The target was a copper-binding protein from Rhodobacterales, possibly a single domain of it.

Target sequence: MTISTRRQFLQLATGLLAAPALIRSAHAAGHVRLPVTIQNFAFAPADVELGAGDFVVFTNADGAPHTATANDGFFDSGRLNQGDSFEVRMTDAGEFTYFCQFHPNMTGVIRVT

Starting nanobody (VHH) binder, numbered sequentially along the chain: QVQLQESGGGLVQPGGSLRLSCSASGSISSLDTMGWYRQALGKQRELVANIESGGDPRYIDSVKGRFTISRDNAKNMVYLQMNSLKPEDTAVYFCNAQEYSGSIRINPKRYWGQGTQVTVSS

Modelled complex:
């Protein structure tokens, strides 16, 4: 049991980043490719919702190295140096909390419906 | 298909040591990150330690200095040396491995072992 995504009501994630552009660049037809930027020692957005089969793309914009590591092992980017990206398809419904192993107070959550 | 099998769990007194081993077998093309997760009774599964194929071992704070992860890429093995064990380390320990296709880290396949019980009690 980790972070509730209700706290921010980001609404965000699913429609946020100019959804038409994400749809046009999606790896699978009809699925969203949601960017999460790692910057200033934070995941942005930190709290996202998406549908089963959608993708999350982490990109490290900080000079410091980071990871995106799911607490339950669903995904682990490994070390991301500046400019590195990690993409994962979220195939299972559920809540997936994650953090940076170098900076454990950096956390996020992905909700998949 | 990749199959993971753990060994080395058991009952040990506080302060004791155990060494966990995990072997990967089957149709292996390229394993990247391998690691150990644990699940204590009534708790969610949590990362313990992981290591990329090129090295770079990482640990959660509660095990730093006590646990050491290592791997043998030629044998597709990962190990967890657990020293100075505490009752709080009691859990089922699961091996995990990721397998990528291509050079960009996209949508890795993930594999889990069956788990091995570690019990630390006086």
């Amino acid at each position: 049991m980790t972070i509730s995504t209700r706290r921010q009501f980001l609404q965000l994630a699913t429609g946020l980043l100019a959804a038409p552009a994400l749809i046009r660049s999606a790896h699978a037809a009809g699925h969203v490719r949601l960017p999460v930027t790692i910057q200033n020692f934070a995941f942005a957005p930190a709290d996202v919702e998406l549908g089963a089969g959608d993708f999350v793309v982490f990109t490290n914009a900080d000079g410091a190295p980071h990871t995106a590591t799911a607490n339950d092992g669903f995904f682990d980017s490994g070390r991301l140096n500046q400019g590195d990206s990690f993409e994962v398809r979220m195939t299972d419904a559920g809540e997936f909390t994650y953090f940076c192993q170098f900076h454990p107070n950096m956390t996020g959550v992905i909700r998949v419906t | 298909q990749v199959q993971l099998q753990e060994s080395g769990g058991g009952l040990v007194q506080p302060g004791g040591s155990l060494r966990l081993s995990c072997s990967a077998s089957g149709s292996i093309s390229s394993l990247d990150t391998m690691g150990w997760y644990r699940q204590a009774l009534g708790k969610q599964r949590e990362l313990v330690a992981n290591i990329e194929s090129g090295g770079d071992p990482r640990y959660i704070d509660s095990v730093k200095g006590r646990f050491t992860i290592s791997r043998d890429n030629a044998k597709n093995m990962v190990y967890l040396q657990m020293n100075s064990l505490k009752p709080e380390d009691t859990a089922v320990y699961f091996c995990n491995a990721q397998e990528y296709s291509g050079s960009i880290r996209i949508n890795p396949k993930r594999y889990w072992g069956q788990g091995t019980q570690v019990t630390v009690s006086s």

All structures and effects reported here were computed, and none was measured by experiment.

## Variant 1: Arg58→Phe

Arg58→Phe, in the binder's CDR2, strengthened the predicted interaction with the target. The arginine had hydrogen-bonded to target Gln101 and rested against Gln101 and Phe102. Phenylalanine gave up that bond and lay against Gln101 and Phe99, while binder Leu47 and Gln98 lost some packing. Pairing an aromatic ring with target Phe99 may have outweighed these losses. The variant became the running best.

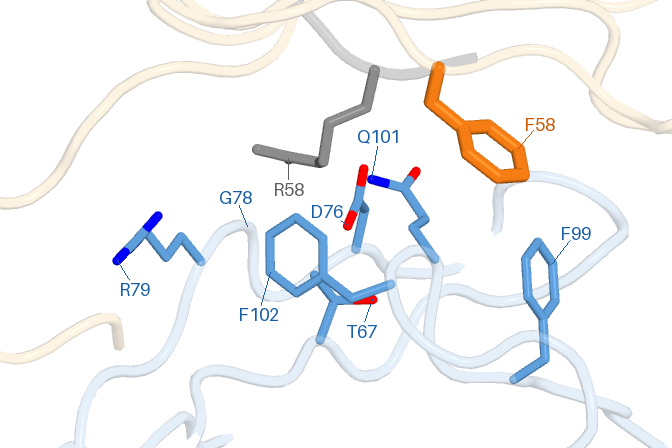
Arg58→Phe near target Phe99, Gln101 and Phe102, with the old side chain in gray, the new one in orange and target residues in blue. Each close-up shows one of several predicted models, with close polar atoms joined by dashes; the text follows the consensus of the predictions, so the two can differ.

## Variant 2: Gln98→Lys

The computed effect of Gln98→Lys, in CDR3, was strongly unfavorable for binding. The glutamine had hydrogen-bonded to the backbone of target Asp76, whereas the variant could not be placed reliably on the target. A neutral amide may have suited this backbone site better than a longer, charged side chain, despite the nearby acid. Gln98 was retained.

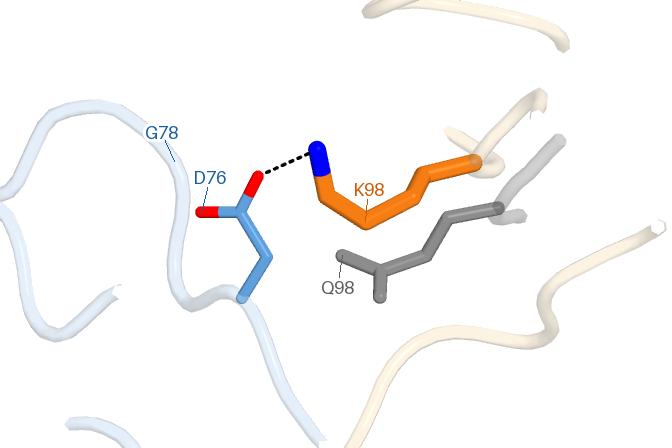
Gln98→Lys beside target Asp76 and Gly78.

## Variant 3: Arg110→Met

With Arg110→Met, in CDR3, the binder was predicted to hold the target less tightly. In the running best, the arginine hydrogen-bonded to the backbone of target Gly73 and leaned on Phe75. Methionine kept the Phe75 contact but could not donate the bond, a loss that new packing between binder Gln98 and target Asp76 apparently did not offset. The change was set aside.

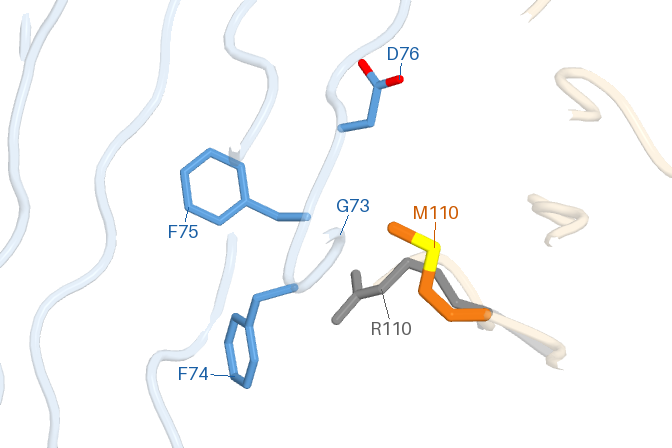
Arg110→Met beside target Gly73, Phe74, Phe75 and Asp76.

## Variant 4: Arg110→Ile

Computed against the running best, Arg110→Ile was negative for binding. Isoleucine met target Phe74 in place of Phe75 and lacked the bond to Gly73. Binder Gln98 gained packing against target Asp76, and binder Tyr100 a hydrogen bond to its backbone, but these seemed not to replace the arginine's contribution. Arg110 was kept.

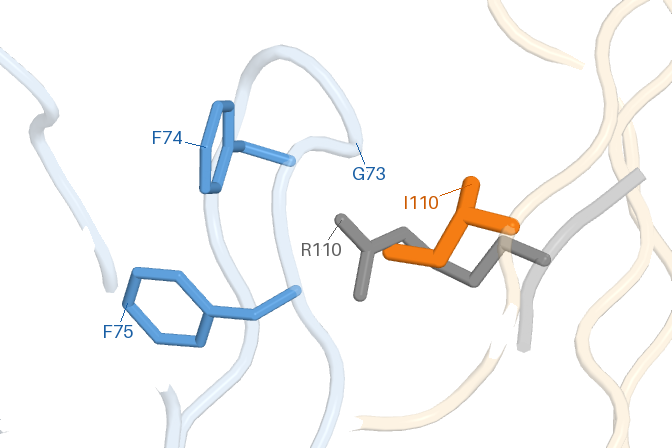
Arg110→Ile beside target Gly73, Phe74 and Phe75.

## Variant 5: Arg105→Tyr and Arg110→Leu

The variant combining Arg105→Tyr and Arg110→Leu, both in CDR3, was predicted to lower affinity sharply. No dependable bound arrangement emerged. Arg105 had hydrogen-bonded to the backbone of target Ser77 and Arg79, lain against Phe86 and paired main chain to main chain with Glu87. Tyrosine was unlikely to reproduce the arginine's reach into that loop, and leucine could not bond to Gly73. This variant alone could not apportion the loss, and neither change was kept.

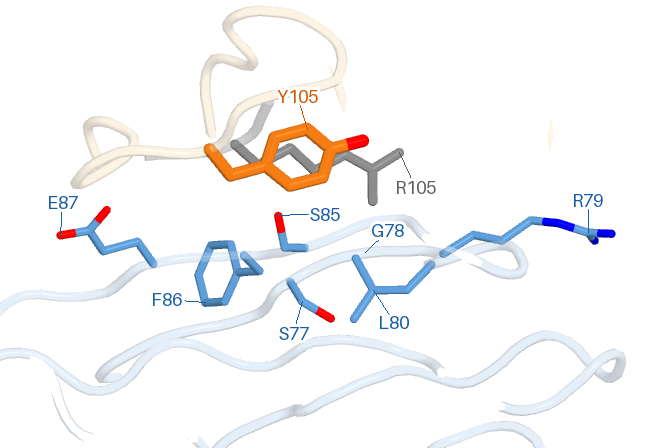
Arg105→Tyr near target Ser77, Arg79, Phe86 and Glu87, with the variant laid onto the earlier design's pose.

## Variant 6: Arg110→Leu

Arg110→Leu, applied alone, yielded a looser binder in the prediction. Like isoleucine, leucine traded the Gly73 bond and Phe75 contact for packing against target Phe74, and binder Tyr100 again bonded to the backbone of target Asp76. The loss was smaller than in variant 5, suggesting that Arg105→Tyr had added to the damage there. The running best stood.

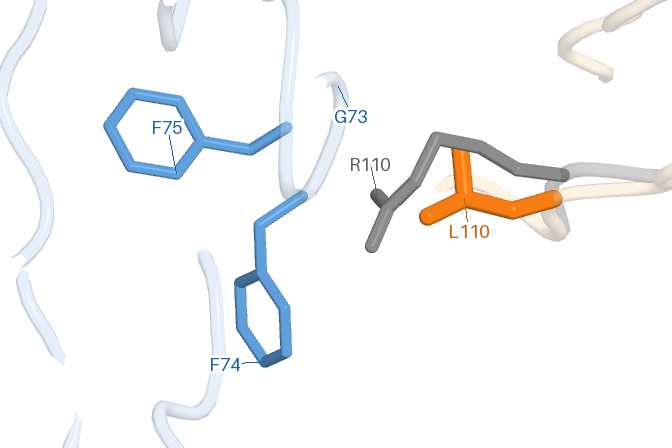
Arg110→Leu beside target Gly73, Phe74 and Phe75.

## Variant 7: Phe58→Pro

Phe58→Pro greatly weakened the predicted interaction. It removed the ring that had covered target Phe99 and Gln101, and the binder's position became uncertain. Proline has little reach and constrains the main chain, either of which could have disturbed this part of CDR2. Phe58 was retained.

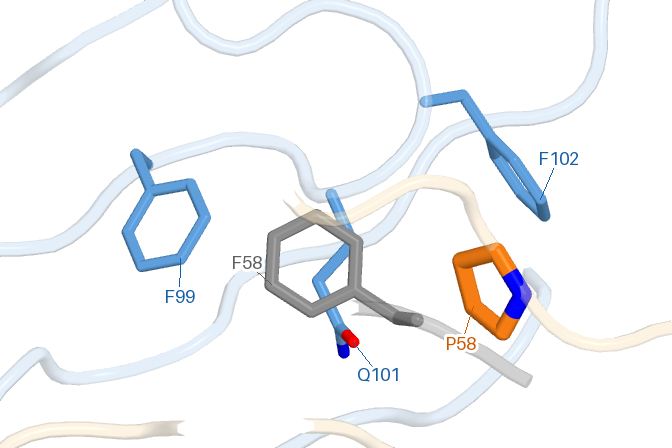
Phe58→Pro near target Phe99, Gln101 and Phe102.

## Variant 8: Phe58→Arg and Ile104→Thr

The computed effect of Phe58→Arg together with Ile104→Thr was roughly neutral for binding. The restored arginine left target Phe99 and recovered its Gln101 bond and its packing with Gln101 and Phe102. CDR3 position 104 made no consistent contact with either side chain.

Elsewhere, binder Asp56 formed a salt bridge with target Arg79, and binder Leu47 and Glu52 gained packing, while Arg110 lost its bond to target Gly73. The contacts did not explain why restoring arginine carried no evident cost here, given variant 1, and the threonine was never tested alone. Neither change was carried forward.

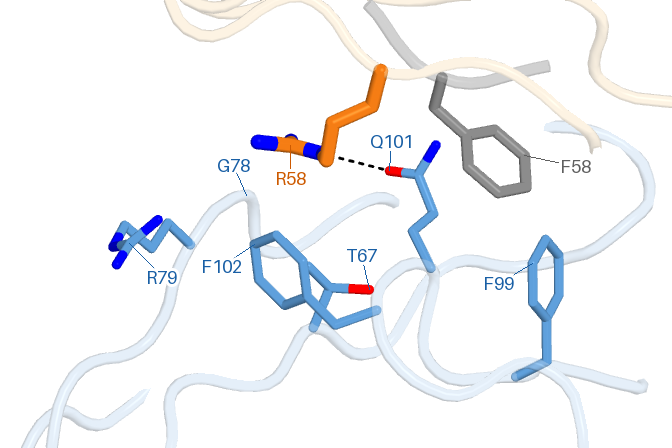
Phe58→Arg near target Arg79, Phe99, Gln101 and Phe102.

## Variant 9: Phe58→Leu

With Phe58→Leu, the modelled binder appeared to bind less tightly. Leucine touched target Gln101 and Phe102, as arginine had, but missed Phe99. Hydrophobicity alone therefore seemed insufficient, and the reach or flat face of the ring probably mattered. Phenylalanine stayed.

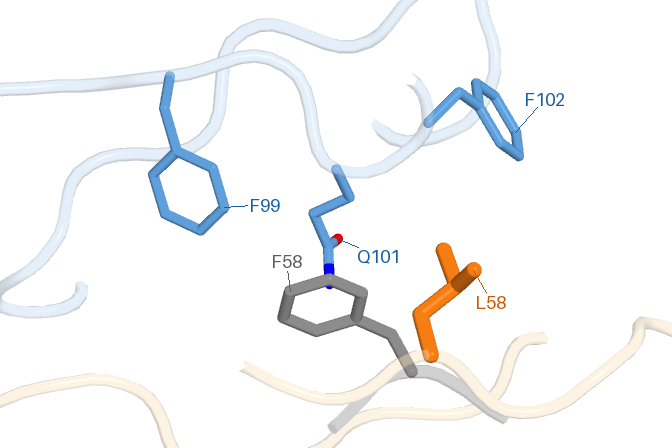
Phe58→Leu near target Phe99, Gln101 and Phe102.

## Variant 10: Asn50→Ser and Phe58→Ser

Computed against the running best, the CDR2 pair Asn50→Ser and Phe58→Ser was strongly negative for binding. No credible complex was obtained. Asn50 had bridged target Asp76 and Gln101 through hydrogen bonds, and Phe58 had rested on Phe99 and Gln101. Serines were probably too short for these roles, although their separate effects were not resolved. Both changes were discarded.

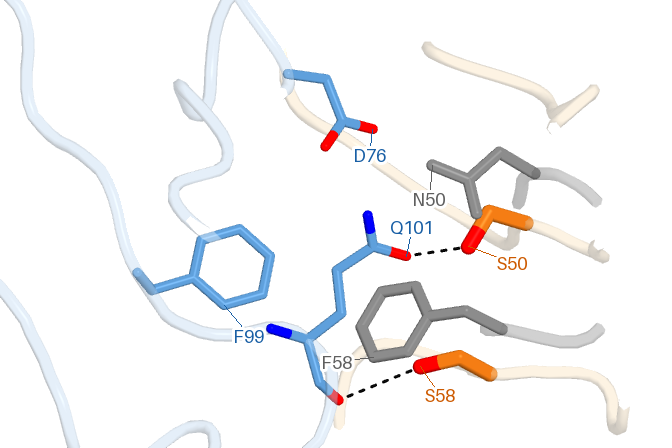
Asn50→Ser and Phe58→Ser near target Asp76, Phe99 and Gln101.

## Variant 11: Asn107→Gly

Asn107→Gly, in CDR3, was predicted to lower affinity. Glycine preserved the main-chain pairing with target Glu87 but lost the asparagine's hydrogen bond to the backbone of Arg89, and neighboring binder Ile106 came away from Glu87. Binder Glu52 exchanged its bond to the backbone of target Arg79 for a salt bridge, and binder Gln98 gained packing. The amide may have helped fasten CDR3 along the target strand, and it was retained.

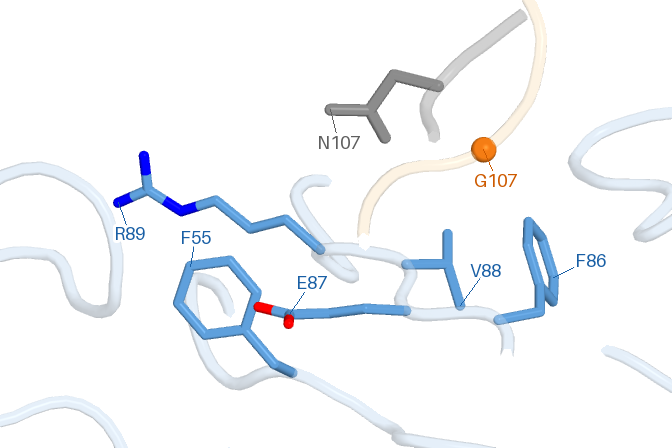
Asn107→Gly beside target Phe86, Glu87, Val88 and Arg89.

## Variant 12: Arg110→Tyr

Arg110→Tyr yielded a much looser binder in the prediction. The contacts with target Gly73 and Phe75 gave way to an unresolved binding mode. Although the site adjoined target phenylalanines, a rigid, bulky ring may have fitted less readily than a flexible chain. The change was rejected.

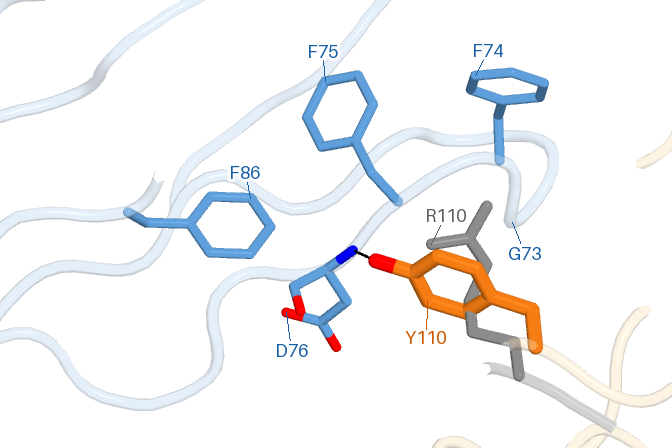
Arg110→Tyr near target Gly73, Phe74, Phe75 and Phe86.

## Variant 13: Arg110→Val

Arg110→Val weakened the predicted interaction. The short side chain only grazed target Gly73 and Phe74, apparently unable to replace either the arginine's hydrogen bond or its reach to Phe75. As with isoleucine, binder Gln98 and Tyr100 gained contacts with target Asp76 without rescuing the variant. The running best was unchanged.

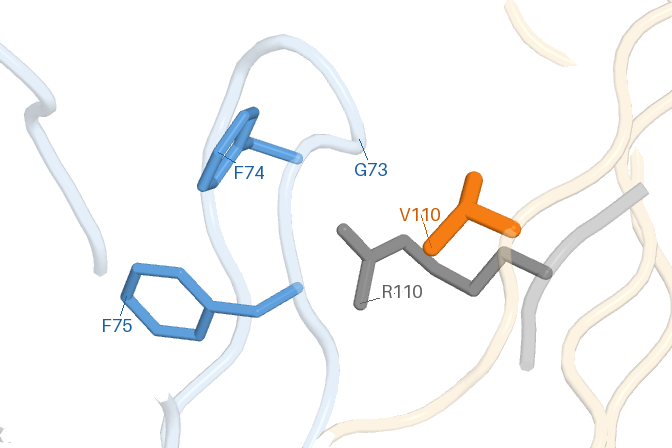
Arg110→Val beside target Gly73, Phe74 and Phe75.

## Variant 14: Asn107→Ala

The computed effect of Asn107→Ala was strongly unfavorable for binding, and the binder could not be positioned with confidence. Like glycine, alanine lacked the amide that probably supplied the bond to the backbone of target Arg89. The contacts did not reveal why it fared worse than glycine. Asn107 was kept.

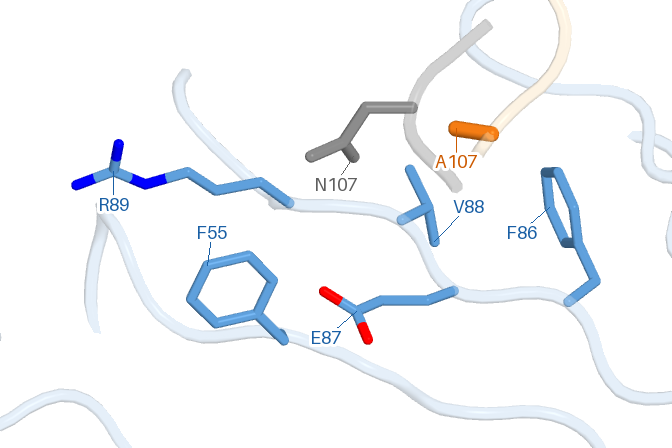
Asn107→Ala beside target Phe86, Glu87, Val88 and Arg89.

## Variant 15: Tyr100→Leu

With Tyr100→Leu, in CDR3, the binder was predicted to bind much more tightly. The tyrosine had touched target Phe86 in the starting design but had no consistent partner in the running best. Leucine settled against target Ser77. In addition, binder Ser103 paired its main chain with target Ser85 and binder Arg105 formed a salt bridge with target Asp84, while binder Glu52 lost its bond to the backbone of target Arg79. The smaller side chain may have let CDR3 seat more closely along the strand. This variant became the running best.

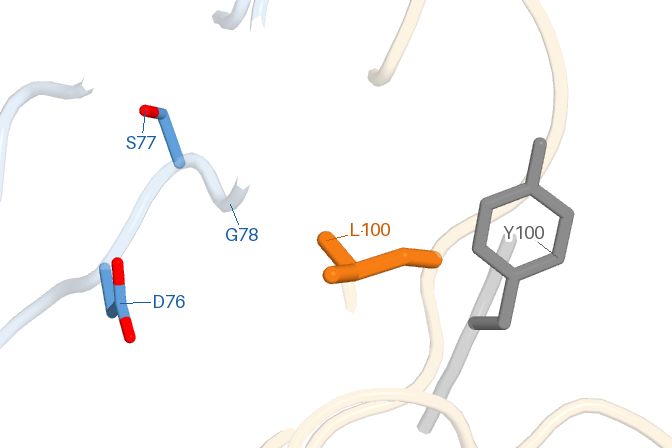
Tyr100→Leu beside target Asp76, Ser77 and Gly78.

## Variant 16: Thr33→Val and Arg110→Met

Computed against the new running best, Thr33→Val with Arg110→Met was positive for binding. In CDR1, threonine had only brushed target Asp76, and valine lightly touched both Asp76 and Gly78. Methionine again kept the Phe75 contact and lost the Gly73 bond.

Methionine alone had been unfavorable in variant 3, but that design lacked Leu100, and valine was never tested separately. The gain therefore could not be assigned to either change, and the contacts offered no clear explanation. Both were carried forward.

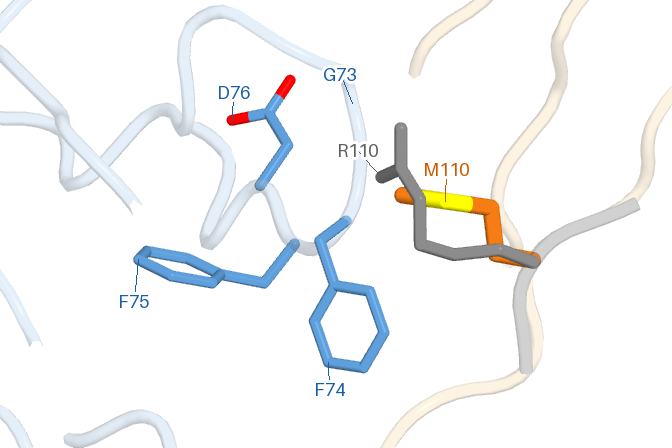
Arg110→Met beside target Gly73, Phe74, Phe75 and Asp76.

## Final design and target preferences

Variant 16 was the best overall, carrying Thr33→Val, Arg58→Phe, Tyr100→Leu and Arg110→Met. Its interface was modelled with confidence, and it was predicted to bind far better than the starting design.

Final sequence: QVQLQESGGGLVQPGGSLRLSCSASGSISSLDVMGWYRQALGKQRELVANIESGGDPFYIDSVKGRFTISRDNAKNMVYLQMNSLKPEDTAVYFCNAQELSGSIRINPKMYWGQGTQVTVSS

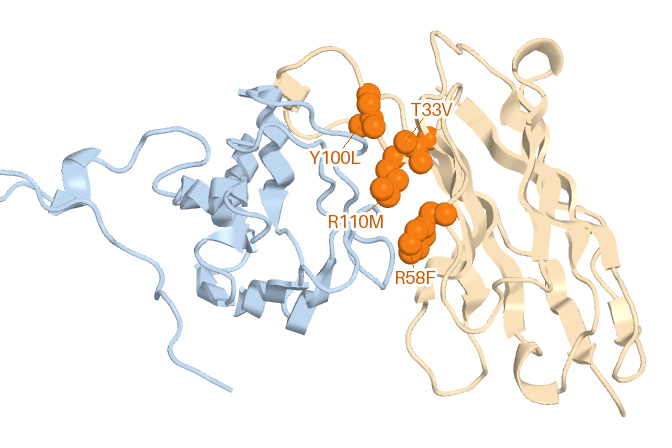
The final complex, with the target in pale blue, the binder in pale orange and side chains that differ from the start as orange spheres.

The predictions favored a CDR3 that paired its main chain with the target strand at Ser85 and Glu87. Along this stretch, they favored a long, basic Arg105 reaching target Asp84 and the backbone of Ser77 and Arg79, the amide of Asn107 near target Arg89, and a compact hydrophobic Leu100 against target Ser77. Elsewhere, they favored an aromatic Phe58 against target Phe99 and Gln101, and neutral amides at binder positions 98 and 50 around target Asp76, although Asn50 was only changed as part of a pair. Position 110 suited a long, flexible side chain reaching target Phe75, with methionine favored only alongside Val33 and Leu100. Binder framework residues Tyr37, Arg45, Leu47 and Trp112 contacted the target loop from Asn71 to Gly73 but were never varied.

The predictions disfavored lysine at binder position 98, proline or leucine at 58, glycine or alanine at 107, and branched or aromatic side chains at 110. They also argued against serines at both 50 and 58 and, less directly, tyrosine at 105.